Interviewer: The target is a putative pterin-4-alpha-carbinolamine dehydratase from Saccharomyces cerevisiae: MHNKIVRIASSALTGGKLLEKLKPLTRWEVQWDPNKTKCLGITREVTFKDYETTWAFLTRVSMRSHLWGHHPLIHTSYTWVKLELHTHDIDPKDGAHSQLSDIDVRMAKRIDSYIDEMTT

The starting design is a 72-residue minibinder: SPAERSDRRLFDLFRRFLRQAYEDAREAGDEEELIAAYRWFVDTAREDGLLPPRLERRIRRLFERYLRRYRQ

A model of the two together, with the target as the first chain:
Amino acid sequence: MHNKIVRIASSALTGGKLLEKLKPLTRWEVQWDPNKTKCLGITREVTFKDYETTWAFLTRVSMRSHLWGHHPLIHTSYTWVKLELHTHDIDPKDGAHSQLSDIDVRMAKRIDSYIDEMTT
Amino acid sequence: SPAERSDRRLFDLFRRFLRQAYEDAREAGDEEELIAAYRWFVDTAREDGLLPPRLERRIRRLFERYLRRYRQ
């Protein structure tokens, strides 16, 4: 028996639910659409004290992303990391547009906890 | 308190949202973009019960400051 990846279903965040979910994400930059009525995604940058800590962090993120079937876009150079969270395939009829979903928020909260653990 | 923390977090979200809306409105040369952004945020937050009167007053005052700045 192979271990199965548990994929988490996701749905777009709109209206007041979006505002509720964004409230606690104070360390993430919010990308709003041009009309300012929906969130296209969120990003966070962090620099770690050394290379070993950086890759320990990236390994934790990678393993969680694999388990949840939802992968942030990761930019990294040495000890610097930038993470982008968004979802393109929420609505099959409109899958070309990115939008923030509930799984993005869950991943952001998990990433915040990893950063908190690994920067003090 | 949890309610005070929630209010501070929503205000912080609004402040960052409004700054982006202001910058976009100036770039486009269209004051209505700023006003529409404010209106949407307040209406959306109020509809979901996120906007006690004290917080709404703070939000309005910040919006008025940005609107004055835009018009200068």

Where do they meet?

Designer: The binder's first two helices lie against a helical stretch of the target carrying L19, E20, L22 and K23, a strand bearing V30 and W32, and a loop containing K36. All structures and outcomes here are computed predictions, untested by experiment. Each design is compared with the incumbent, the best so far.

Interviewer: The binder's loop residue L50 rests against target E20. Could L50M give a tighter hold?

Designer: No, the predicted hold is looser. The model cannot place this variant reliably, so its contacts offer no explanation.

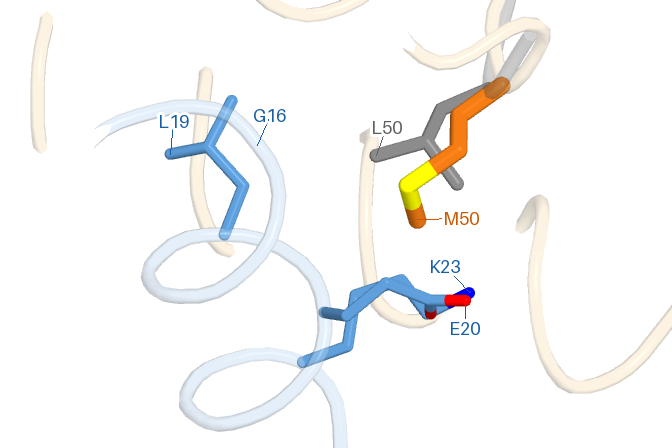
L50M overlaid on the earlier pose near target G16, L19, E20 and K23, with the old side chain gray, the new one orange and target residues blue. Dashes in these pictures mark polar contacts in a single prediction; the description keeps to bonds found in a majority of the models.

Interviewer: R9, in the binder's first helix, lies against target K23 and P24. Does the R9Q variant hold on as well?

Designer: No, it is predicted to hold less well. Its position on the target is uncertain, which leaves the cause open.

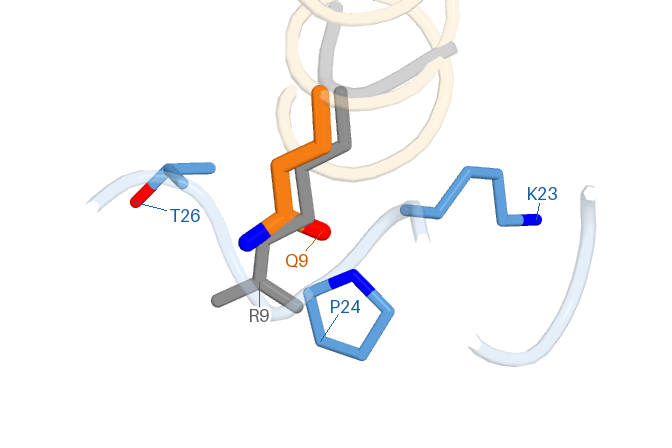
R9Q overlaid on the earlier pose, with target K23, P24 and T26.

Interviewer: F17, on the same helix, contacts target W32 and K36. Should F17K be avoided?

Designer: Yes, predicted binding drops. No dependable pose emerges, but trading a ring for a positive charge beside the target's lysine is plausibly unfavorable.

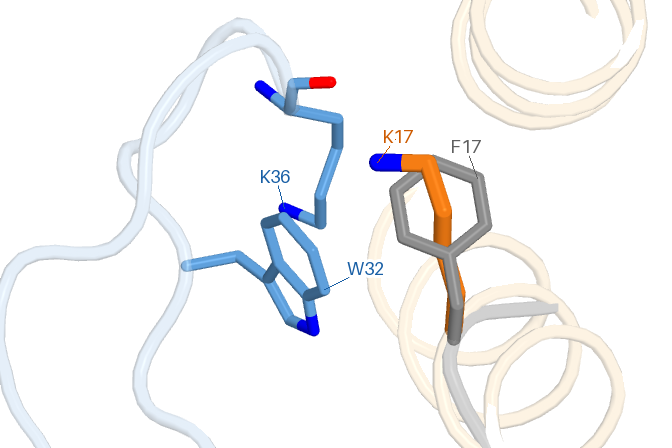
F17K overlaid on the earlier pose, with target W32 and K36.

Interviewer: A45, in the binder's second helix, just grazes target L19. Could A45T tighten the hold?

Designer: No, the modelled hold loosens. The placement is unreliable, though threonine's branched side chain may suit this helix less than alanine does.

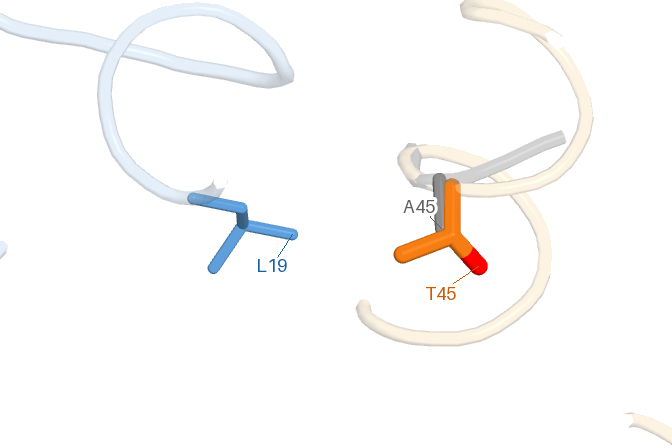
A45T beside target L19.

Interviewer: A21, in the first helix, makes only glancing contact with target K36. Does A21Y hold on as well as the incumbent?

Designer: No, a weaker hold is expected. Tyrosine may be too bulky here, but without a trustworthy pose that is a guess.

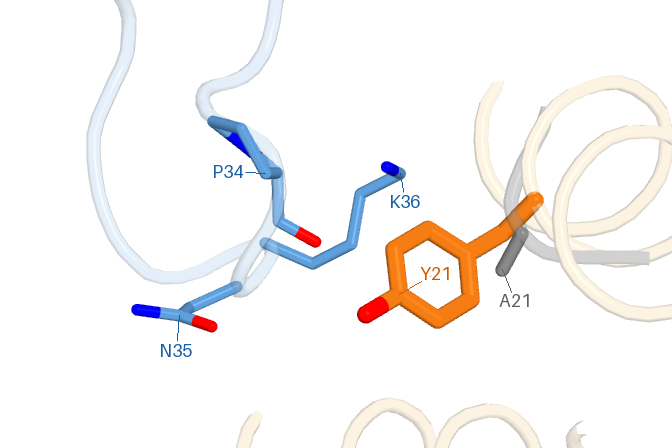
A21Y overlaid on the earlier pose, with target P34, N35 and K36.

Interviewer: E33, in the second helix, has no consistent contact with the target. Should E33K be avoided?

Designer: No, it greatly boosts predicted binding, and this design becomes the incumbent. The lysine only brushes target P34 and N35, which hardly explains so large a gain. The charge reversal may improve longer-range electrostatics or act within the binder itself.

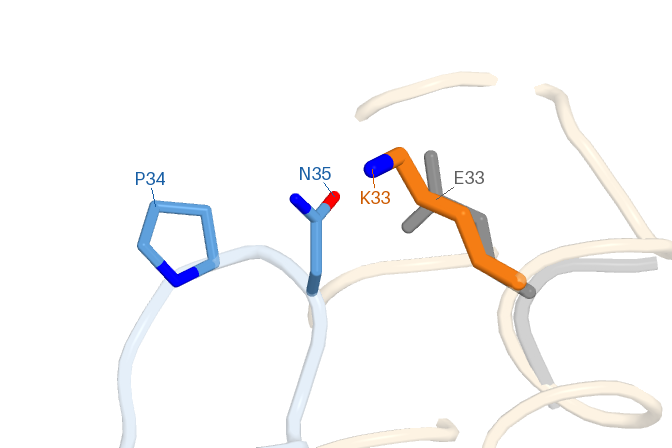
E33K beside target P34 and N35.

Interviewer: So E33K is carried forward. Q20, in the first helix, hydrogen-bonds to the backbone of target V30. Could Q20V give a tighter hold?

Designer: No, the predicted hold is far looser, with no reliable placement. Valine's side chain cannot hydrogen-bond, so the binder probably loses an anchor on the target's strand.

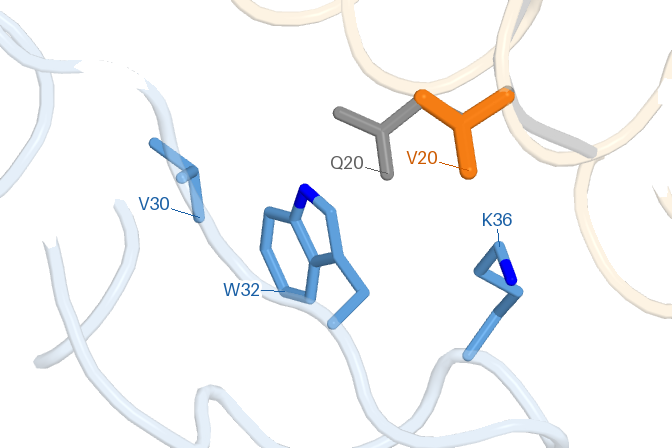
Q20V overlaid on the earlier pose, with target V30, W32 and K36.

Interviewer: Back to binder L50, against target E20. Does the L50Y variant hold on as well?

Designer: No, it holds less well in the prediction. Tyrosine keeps no stable contact with the target, suggesting that its ring does not settle where leucine does.

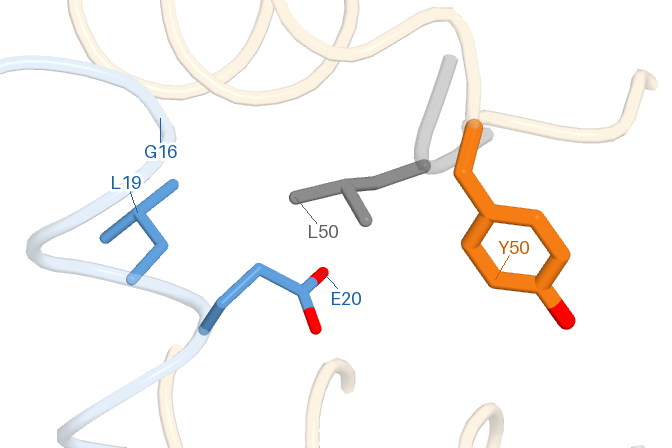
L50Y with target G16, L19 and E20.

Interviewer: And binder A45, at the edge of target L19: should A45I be avoided?

Designer: Yes, computed binding drops. Isoleucine still only grazes that leucine, while binder D48 loses its contact with target G16. The added bulk may nudge the end of the second helix away.

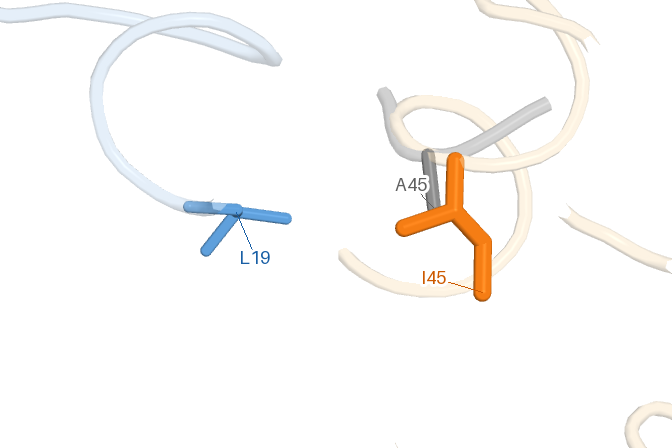
A45I beside target L19.

Interviewer: Its neighbor T44 sits against target G15 and L19. Could T44F strengthen the hold?

Designer: No, a far looser hold is predicted, and the model finds no convincing pose. Lying against a glycine means approaching the target's backbone closely, which probably leaves no room for a phenyl ring.

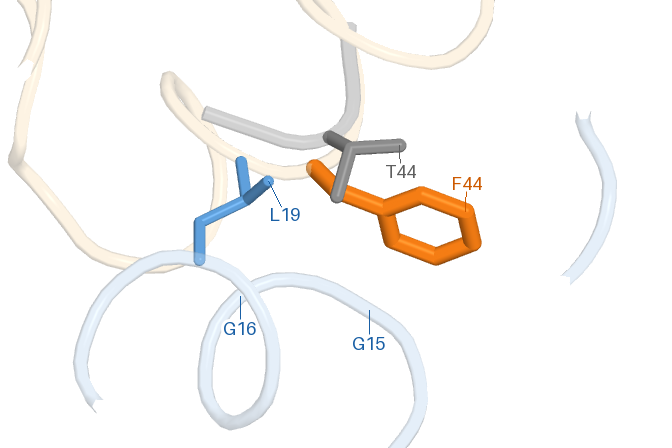
T44F with target G15, G16 and L19.

Interviewer: Binder F17 still rests on target W32 and K36. Does F17I hold on as well?

Designer: No, it is predicted to hold far less well. Isoleucine touches target V30 and W32 but leaves K36. Binder L10, R16 and D24 gain packing against target L19, T26 and K36 respectively, while binder A37 loses target K36 and binder L50 loses target E20. A branched side chain seems a poor substitute for the flat ring and may shift the whole binder.

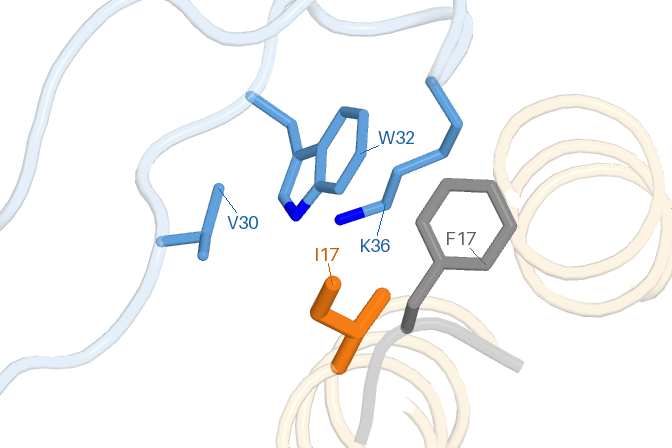
F17I with target V30, W32 and K36.

Interviewer: D24, in the first helix, forms a salt bridge with target K36. Should D24S be avoided?

Designer: Yes, expected binding falls. Serine only skims target P34 and K36. Binder K33 gains a hydrogen bond to the backbone of target P34, but that apparently cannot replace the charge pair.

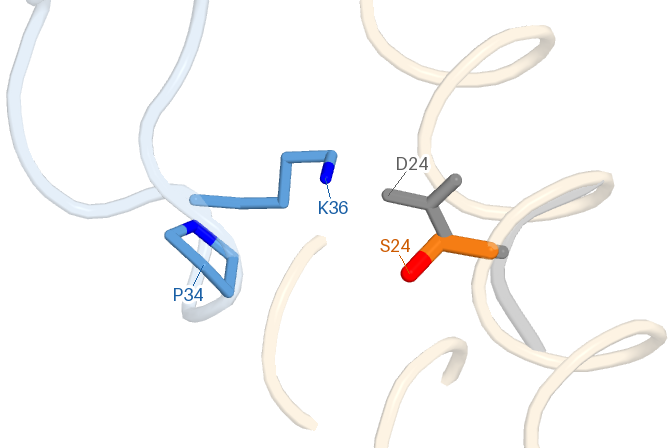
D24S with target P34 and K36.

Interviewer: Return to binder Q20 and its bond to the backbone of target V30. Could Q20D tighten the hold?

Designer: No, the computed hold is far looser, and the placement is uncertain. Aspartate is polar, but it is shorter than glutamine and lacks its hydrogen-bond donor. Together with valine, it suggests that this position needs the amide's reach and chemistry.

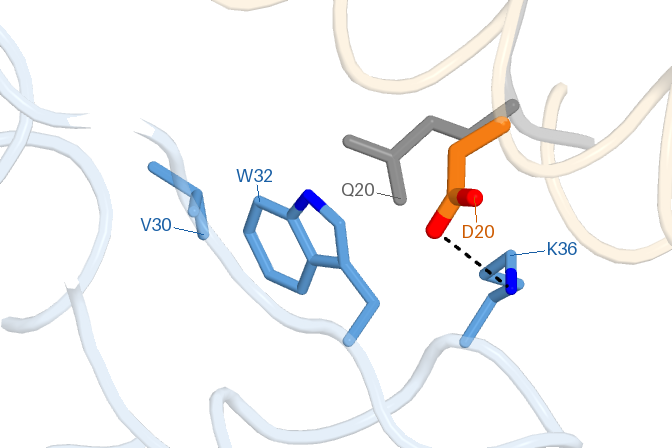
Q20D with target V30, W32 and K36.

Interviewer: If F17M replaces the binder's ring against target W32 and K36, does the design hold on as well?

Designer: No, the predicted hold is much weaker. Methionine touches both residues, binder W40 gains contact with target K36, and binder D48 hydrogen-bonds to the backbone of target G16. Those contacts don't explain the loss, though a flexible chain may fit less snugly than a rigid ring.

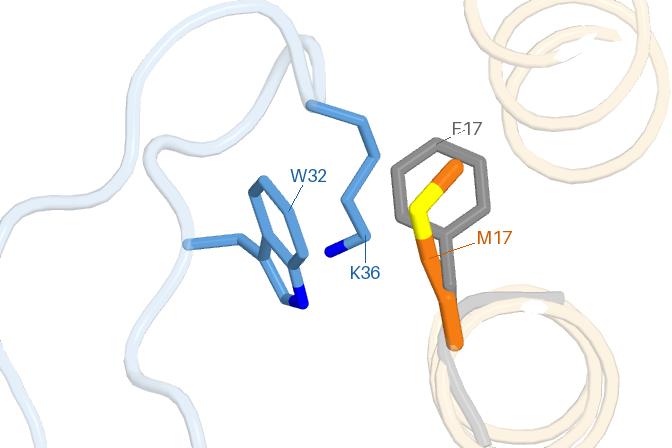
F17M with target W32 and K36.

Interviewer: At that same position, facing target W32 and K36, should F17Q be avoided?

Designer: Yes, modelled binding drops sharply. Glutamine keeps both contacts and adds a hydrogen bond to the backbone of target K36, while binder S6 gains packing against target K23. The new bond apparently does not make up for the missing ring.

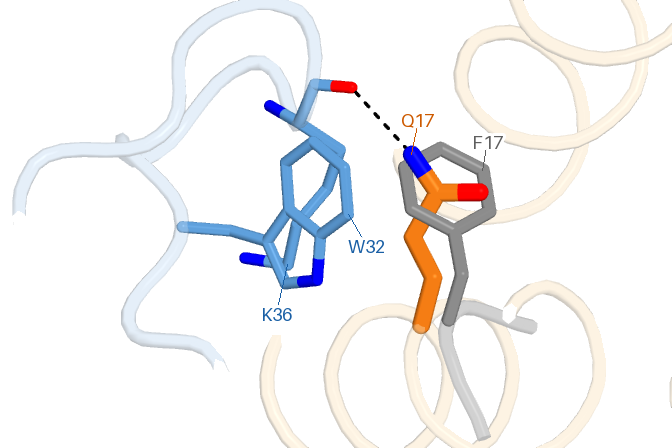
F17Q with target W32 and K36.

Interviewer: L13, in the first helix, nestles against target L19 and L22. Could L13M give a tighter hold?

Designer: No, it is predicted to be far looser. Methionine retains both contacts and also reaches target K23. Leucine's compact, branched shape probably matters more on this hydrophobic patch than extra reach.

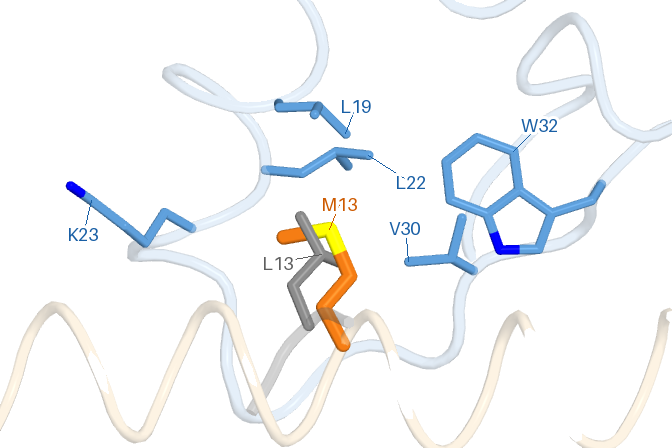
L13M with target L19, L22, K23, V30 and W32.

Interviewer: Consider F17H, again replacing the phenylalanine against target W32 and K36. Does it hold on as well?

Designer: Yes, and even better by prediction, so F17H joins E33K in the incumbent. Histidine contacts both residues and hydrogen-bonds to the backbone of target K36. Phenylalanine offers a flat ring and glutamine offers the bond, so histidine's likely advantage is that it supplies both.

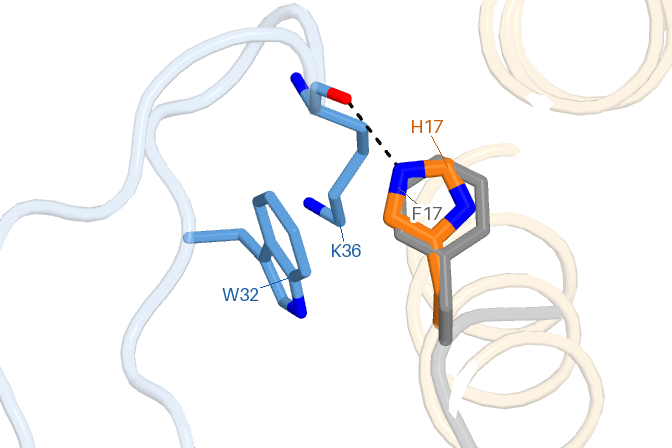
F17H with target W32 and K36.

Interviewer: In this incumbent, binder R9 lies against target K23, P24 and T26. Should R9Q be avoided here?

Designer: No, it boosts predicted binding and is kept. Glutamine stays against target K23 and P24 but leaves T26, and binder L13 gains contact with target K23. Removing a positive charge near that lysine might help, but cannot be the whole reason, since the same change hurts the starting design. Its benefit seems to depend on E33K, F17H or both.

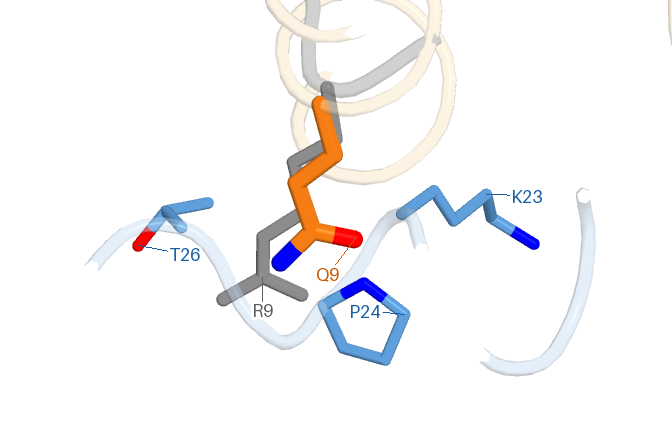
R9Q with target K23, P24 and T26.

Interviewer: Next door, binder L10 leans on target K23. Could L10R tighten the hold?

Designer: No, the modelled hold loosens. Arginine forms a salt bridge with target E20 and still touches target K23, but brings like charges together there. Binder Q9, L13 and D48 also lose contact with target P24, K23 and G16 respectively. Repulsion and disturbed packing probably outweigh the new bridge.

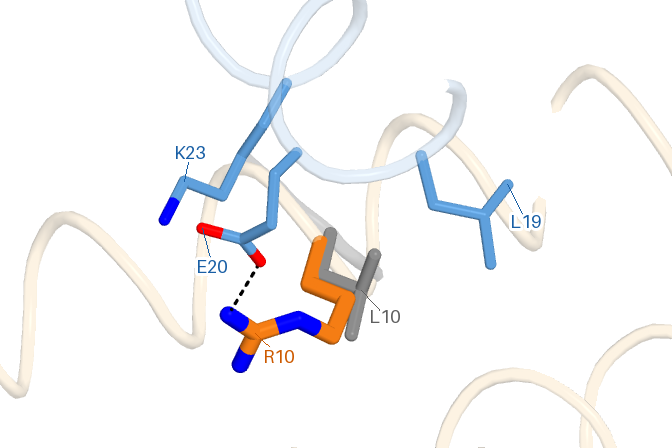
L10R with target L19, E20 and K23.

Interviewer: Which design comes out best overall?

Designer: R9Q/F17H/E33K, which has a confidently modelled interface and is predicted to bind far better than the start: SPAERSDRQLFDLFRRHLRQAYEDAREAGDEEKLIAAYRWFVDTAREDGLLPPRLERRIRRLFERYLRRYRQ

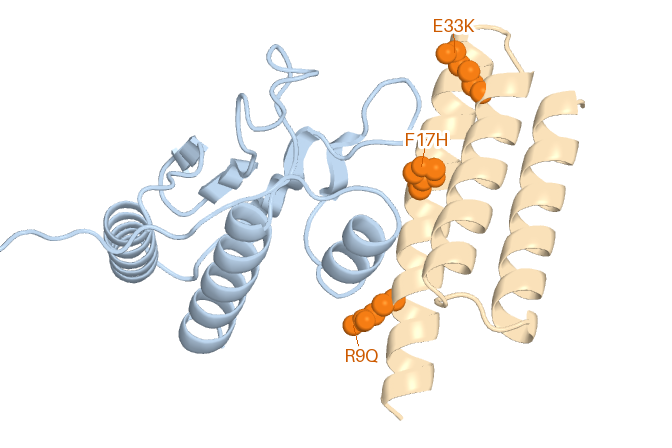
The whole final complex, with the target pale blue, the binder pale orange and the R9Q/F17H/E33K side chains as orange spheres.

Interviewer: What does this target want from a binder?

Designer: The predictions favor a first helix that combines close packing with well-placed polar groups. Leucines at binder positions 10 and 13 cover target K23, L19 and L22. Position 17 does best with a flat ring against target W32 and K36, preferably histidine, which also bonds to the backbone. Glutamine at 20 reaches the backbone of target V30, and aspartate at 24 pairs with target K36. Binder S6 and R16 add hydrogen bonds, though no variant tests them.

On the second helix, the predictions favor lysine at 33 and small residues at 44 and 45, followed by leucine at 50 in the loop. Binder W40 and F41, also untested, lay aromatic rings against target L19. Glutamine at binder position 9 is favored with K33 and H17 present, but not in the starting sequence.

The predictions argue against extra bulk at binder positions 21, 44 and 45, methionine at 13 or 50, positive charge at 10, and giving up the ring at 17, the amide at 20 or the acid at 24. An added contact is a poor guide when it costs the shape or charge that suits the site.